The site on SH3 domain-binding glutamic acid-rich-like protein 3 posed a mixed chemical problem. Its helices exposed nonpolar side chains among many carboxylates and a few basic groups, so an antibody Fv had to cover oily surface while accommodating charges that are costly to remove from water.

Target sequence: MSGLRVYSTSVTGSREIKSQQSEVTRILDGKRIQYQLVDISQDNALRDEMRTLAGNPKATPPQIVNGDHYCGDYELFVEAVEQNTLQEFLKLA

Starting Fv: VH: QVQLQQSGPELEKPGASVKISCKASGYTFTFLIINWVKQSHGKSLEWIGLIILEDGETSYNQKFRGKATLTVDKSSSTAYMDLLSLTSEDSAVYFCARSYGKRSPFSYWGSGTPVTVSS VL: DIELTQSPAIMSASPGEKVTMTCSASSSVLRIHWYQQKSGTSPKRWIYDTSNLASGVPGRFSGSGSGNSYSLTISSVEAEDDATYYCQQSDELPATFGSGTKVEIK

A model of the two together, with the target as the first chain:
């Protein structure tokens, strides 16, 4: 069972965040990659967890982690897709 | 493969307007930001503004408000910049550049559109 | 606006020399991006998020720094490194660029 998680928020006024997190989940779903969606709007502890894993106290969704390994943010996810290195990025290989 | 295709060189007279295009292709993502950058005489780069391709939301450098207008045609994935009331100070190379977020690096740049304003 | 001051404006180096250029911000930023531009061409993303090399960038390049002070180092310059290097911040709008450091290889 994969430890892959995508931190997201169901409550945001940011079109950028909404579009970015939707794009991440759409691509993962289309590639049939299993992941857990973690909604940080449910609990400040989840937001703090996301920011601790990212090593950035100002981090915003989407953030992608696998177990205790930080994979990256939207920018790095898009780079991995474009370079055909998504498996390495997600720590699945 | 992502490409940003810019329109060709422009030669204009003072007082005229010009419209520069930047067509995005080969991308797999629907959320894109197109940034516009001015480079005068091979000197420092100046950020003009950005436009979000999906919905046309813009942000401008205050220096360029009234000079530049950014628009998008979503159906053709083409961003436009109109430069108004041209003067010799507007002679420059204008780049479009893609980013994936407002705080992200400009990951890919167009080839540039030279604009020359002759006296 | 956050001003970025690059130093030096121009430098010369012989092949094999180590060179370092700096980028100073007028207020603290989280990260700096670097672009390489050769004469007559578009800028290319060179180093992003302060220290990450873009795809295809030789390992002799490195970036470091935090807060107000950032640098780009070439450990052993080669002829192909002859270019102008620009730093950029995009933490706050307007995004701003340094005035560039031109590296001339003799």

All structures and verdicts on binding were computed, and none was checked by experiment. Numbering runs sequentially along each chain. Binder residues are marked heavy or light, and unmarked residues belong to the target.

In the starting model, the first incumbent, heavy Phe29 lay against Glu23, Ile27, Val78 and Val81. Salt bridges joined heavy Asp55 to Arg15, heavy Arg98 to Glu82, and light Arg45 to Glu75 and Glu79.

Trial 1 combined heavy F29D with heavy Y100W and came out far behind in the prediction. Heavy Tyr100, in CDR-H3, had rested on Tyr74 and Val78 and hydrogen-bonded to Glu82 and, through its backbone, Gln20. The variant could not be placed reliably. A carboxylate on the nonpolar patch under CDR-H1 was a plausible cause, but the bulkier indole could also have contributed.

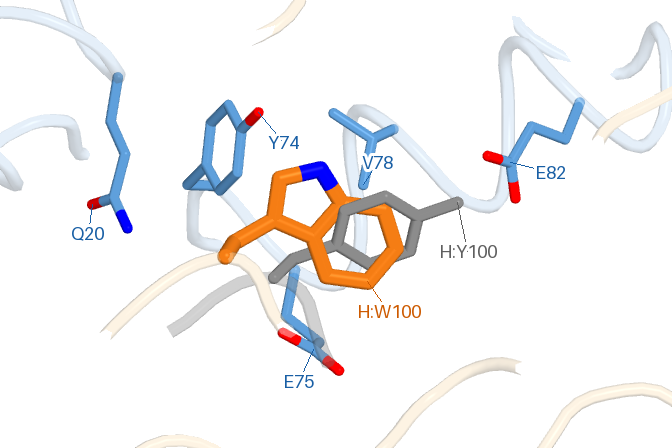
Heavy Y100W near Gln20, Tyr74, Glu75, Val78 and Glu82, with the old side chain gray, the new one orange and target residues blue. Throughout, dashed lines are the polar contacts of just the one model drawn; some don't hold up in repeat predictions, and the text doesn't count them.

Trial 2, light Y48S in the framework, was predicted to be harmless. The ring had leaned on Leu76, whereas serine only grazed Glu75. That packing appeared dispensable, but with nothing gained the incumbent stayed.

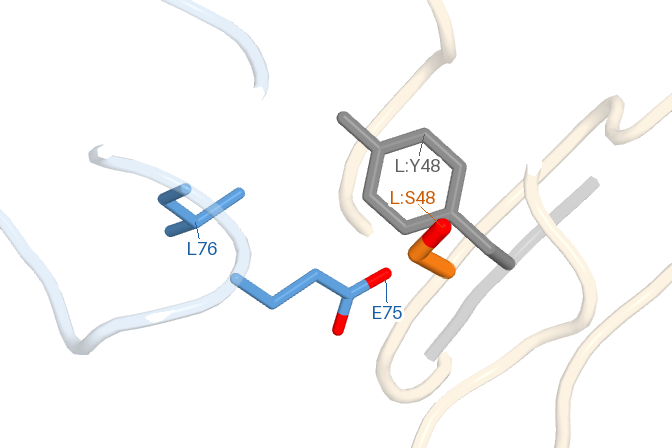
Light Y48S beside Glu75 and Leu76.

In trial 3, heavy P105F in CDR-H3 came out level and was not kept. Phenylalanine lay against Glu75 just as proline had, suggesting that extra nonpolar surface offered this acidic neighbor little.

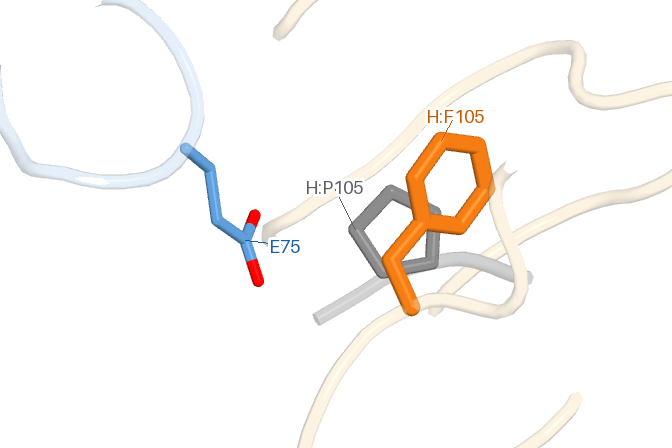
Heavy P105F beside Glu75.

Heavy G101M, in trial 4, was predicted to be harmful. This CDR-H3 glycine had only brushed Glu16 and Gln20, yet with methionine no dependable binding arrangement emerged. The loop may have needed glycine's small size or backbone freedom.

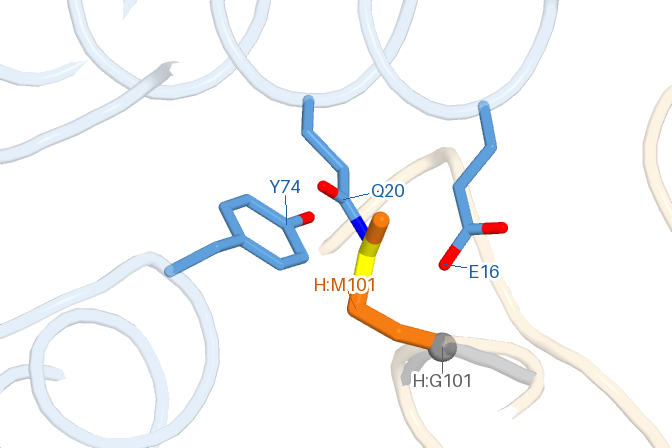
Heavy G101M, laid onto the incumbent's pose, near Glu16, Gln20 and Tyr74.

Trial 5 paired heavy D55I with light L30E, and together they were predicted to be harmless. In CDR-H2, isoleucine gave up the salt bridge to Arg15 and scarcely reached it. In CDR-L1, glutamate rested against Lys58 as leucine had, without forming a salt bridge. Either both changes mattered little or they offset each other, and neither was kept.

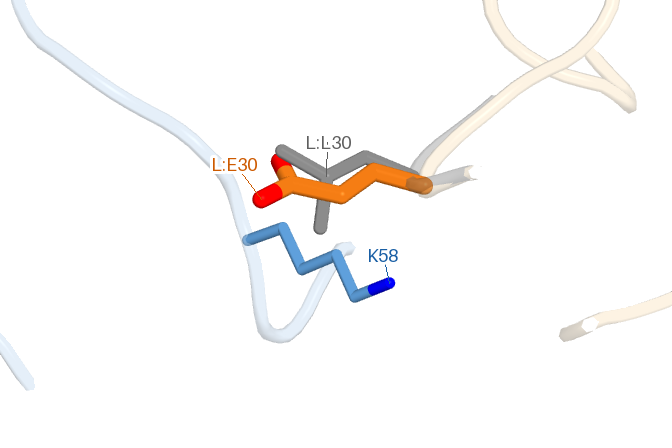
Light L30E beside Lys58, with the old binder laid onto the new pose.

Trial 6, heavy T30H in CDR-H1, tied with the incumbent and was set aside. The side-chain hydrogen bond to Glu23 disappeared while the backbone one survived, so the hydroxyl seemed inessential here.

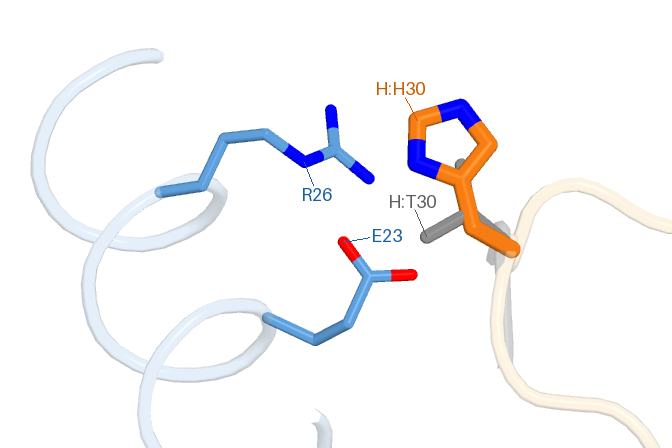
Heavy T30H near Glu23 and Arg26.

The prediction for trial 7 rated heavy F29M harmless. Methionine kept Glu23, Ile27 and Val78 and exchanged Val81 for Tyr74, while heavy Phe31 gained a backbone hydrogen bond to Glu23. A flexible nonpolar chain apparently could stand in for the ring, though the incumbent retained phenylalanine.

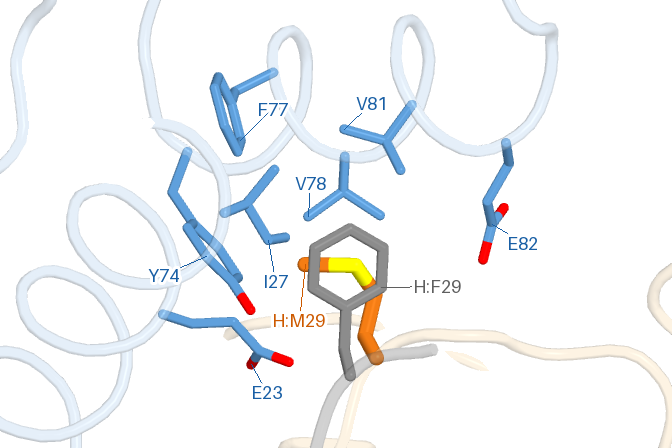
Heavy F29M among Glu23, Ile27, Tyr74, Val78 and Val81.

With heavy D55K, trial 8 came out behind in the prediction. Aspartate had paired with Arg15, and the lysine variant had no trustworthy placement. Since isoleucine had been tolerated in trial 5, albeit with another substitution, repulsion from Arg15 seemed a likelier reason than the lost bridge alone.

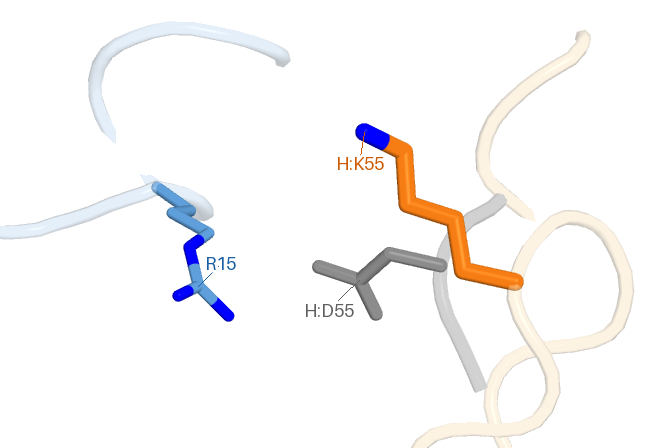
Heavy D55K beside Arg15.

Trial 9 joined heavy E57M to heavy G101Y and was predicted to be very harmful. Heavy Glu57, in CDR-H2, had been at the fringe of Arg15, as the glycine was of Glu16 and Gln20. The new complex was too uncertain to read. Crowding in CDR-H3 would fit trial 4, but the substitutions were not separated.

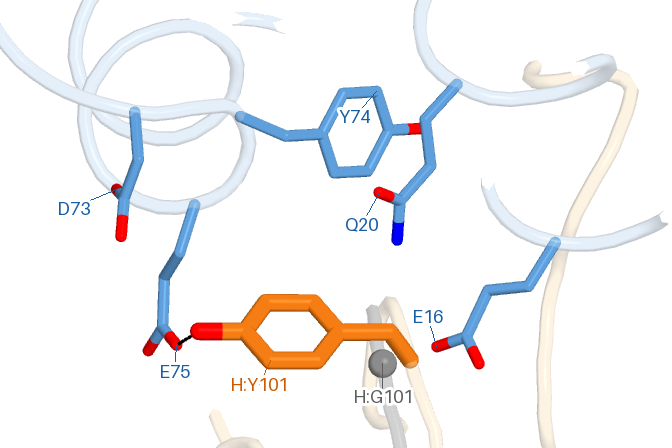
Heavy G101Y near Glu16, Gln20, Asp73, Tyr74 and Glu75.

Trial 10, heavy E57D with heavy G101P, fell far behind in the prediction. The same faint contacts again gave way to an unresolved pose. Aspartate preserved the charge near Arg15, which cast suspicion on proline's rigid backbone without proving it responsible.

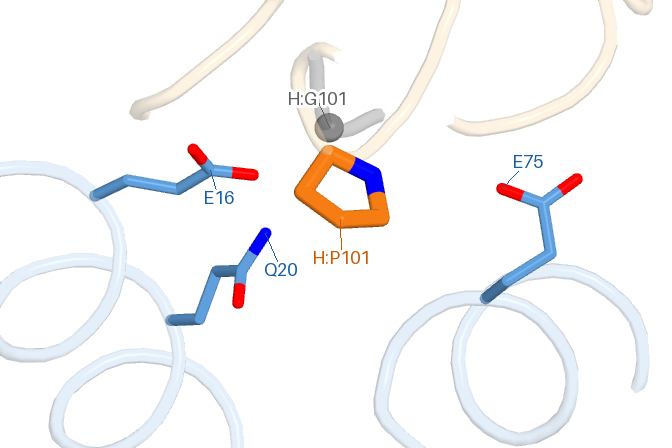
Heavy G101P, laid onto the incumbent's pose, near Glu16, Gln20 and Glu75.

In trial 11, heavy Y100G came out ahead in the prediction and became the incumbent. Glycine surrendered the ring's packing on Tyr74 and Val78 and the bond to Glu82, but its backbone now bonded to Glu75 as well as Gln20. Heavy Phe29 also reached Phe77, and heavy Phe31 gained backbone hydrogen bonds to Glu23 and Tyr74. Removing bulk may have let both loops settle closer to the helices.

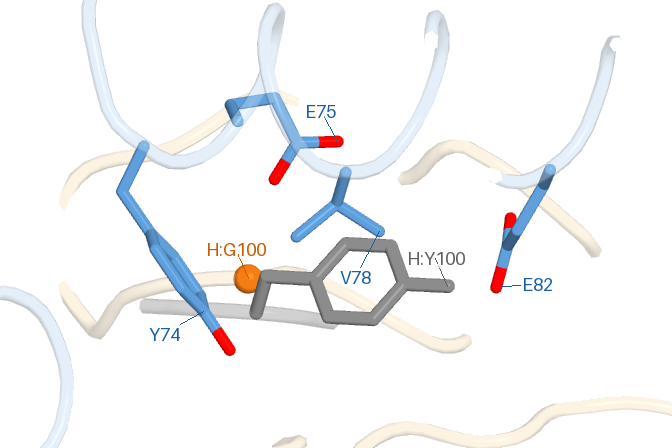
Heavy Y100G near Tyr74, Glu75, Val78 and Glu82.

Trial 12 added heavy S107A and light V29D, a pair predicted to be helpful and carried forward. In CDR-H3, serine had skimmed Glu75, and alanine skimmed Glu79 too. In CDR-L1, aspartate just reached Lys58, where valine had made no lasting contact. Light Leu30 lost its packing on Pro57 and Lys58, and heavy Phe31 its backbone bond to Glu23. Attraction to Lys58 was conceivable, but the contacts did not explain the gain.

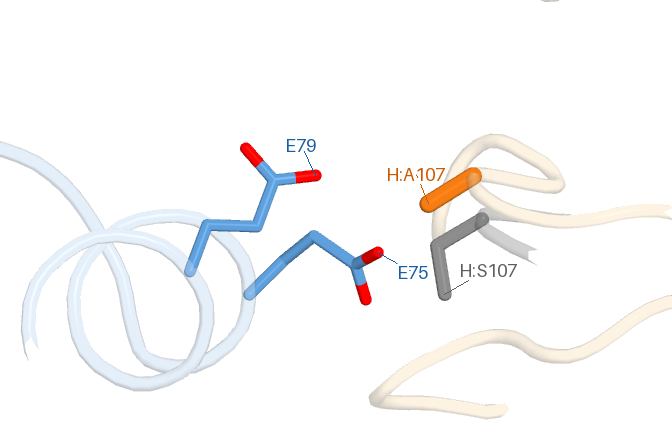
Heavy S107A near Glu75 and Glu79.

Heavy T30L with light Y48H put trial 13 far behind in the prediction. Leucine held Glu23 through a backbone hydrogen bond in place of threonine's side-chain one. Histidine kept Leu76, added packing on Asp73 and Glu75, and bonded to Asp73. Other gains included hydrogen bonds from heavy Thr28 to Arg26 and heavy Tyr108 to Glu82. However, heavy Phe31 lost its packing and backbone bond with Tyr74, and heavy Glu54 its bond to Ser19. Those losses perhaps outweighed the gains, though neither substitution could be blamed alone.

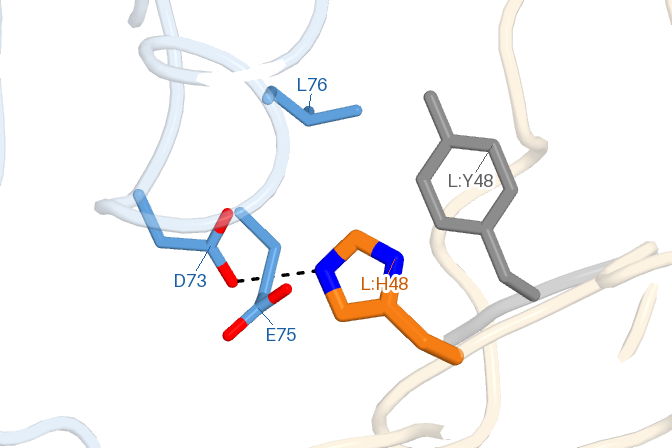
Light Y48H near Asp73, Glu75 and Leu76.

Trial 14, heavy Y27F with heavy S104T, was predicted to be harmful. Either CDR-H1 ring made only glancing contact with Glu82. In CDR-H3, threonine turned a marginal approach to Glu75 into a hydrogen bond, while heavy Glu54 lost its bond to Ser19. This exchange did not clearly account for the decline.

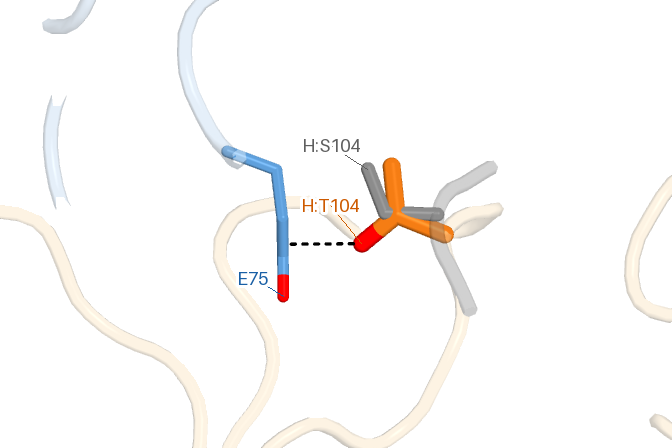
Heavy S104T beside Glu75.

In trial 15, heavy F31L in CDR-H1 was predicted to be very harmful. Phenylalanine had spanned Glu16, Ser19, Gln20 and Tyr74, with a backbone bond to the last. Leucine retained only Gln20, and the bond from heavy Glu54 to Ser19 vanished. The broad ring probably bridged the helices in a way that a shorter, branched chain could not.

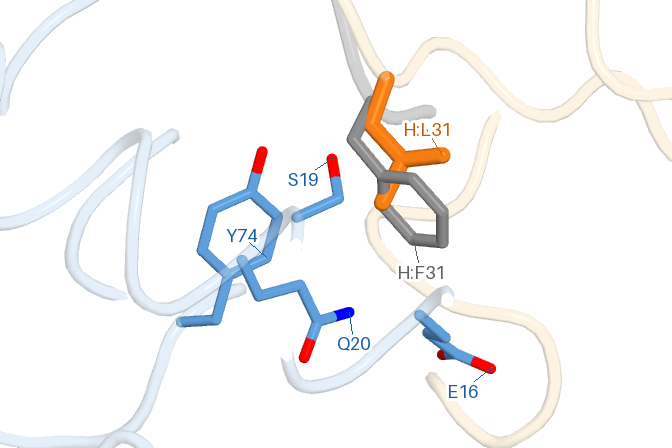
Heavy F31L among Glu16, Ser19, Gln20 and Tyr74.

Trial 16, heavy P105R, came out far ahead in the prediction and replaced the incumbent. Proline had by then hardly met Glu75, whereas arginine formed salt bridges with Asp73 and Glu75. Heavy Ser104 gained a hydrogen bond to Glu75 and light Asp91 a salt bridge to Lys58. Given the tie with phenylalanine on the earlier background, charge seemed more important than size. The bond from heavy Glu54 to Ser19 was lost here too, making it a doubtful sole explanation for the preceding setbacks.

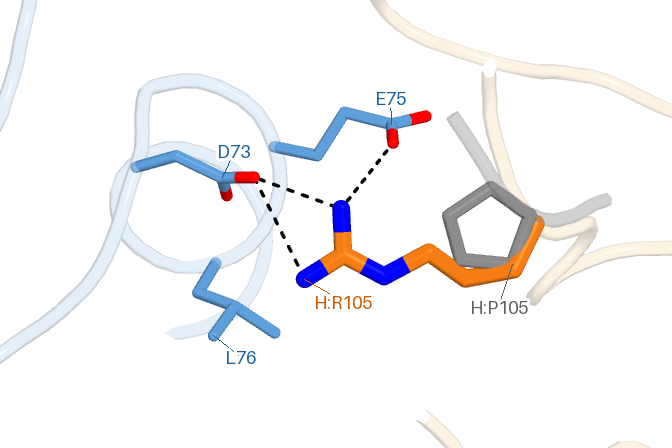
Heavy P105R near Asp73, Glu75 and Leu76.

The best design overall carried heavy Y100G, P105R and S107A with light V29D. It came out far ahead of the start in the prediction, with a confidently modelled interface.

Final Fv: VH: QVQLQQSGPELEKPGASVKISCKASGYTFTFLIINWVKQSHGKSLEWIGLIILEDGETSYNQKFRGKATLTVDKSSSTAYMDLLSLTSEDSAVYFCARSGGKRSRFAYWGSGTPVTVSS VL: DIELTQSPAIMSASPGEKVTMTCSASSSDLRIHWYQQKSGTSPKRWIYDTSNLASGVPGRFSGSGSGNSYSLTISSVEAEDDATYYCQQSDELPATFGSGTKVEIK

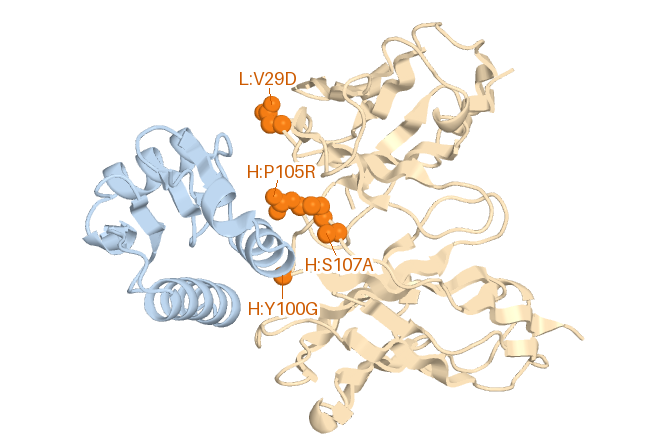
The whole final complex, with the target pale blue, the binder pale orange and side chains that differ from the start as orange spheres.

The predictions favored an interface led by the heavy chain. In CDR-H1, that meant phenylalanine or methionine at heavy 29 over Ile27 and Val78, and an aromatic ring at heavy 31 reaching from Glu16 to Tyr74. In CDR-H3, it meant glycine at heavy 100 and 101, with backbone bonds from the loop to Glu16, Gln20 and Glu75, and arginine at heavy 105 facing Asp73 and Glu75. Further modelled salt bridges surrounded this core: heavy Arg98 with Glu82, heavy Asp55 with Arg15, light Arg45 with Glu79, and light Asp91 with Lys58. The predictions argued against trimming heavy Phe31 to leucine, replacing heavy Gly101, setting a positive charge beside Arg15 and, less certainly, putting a carboxylate at heavy 29.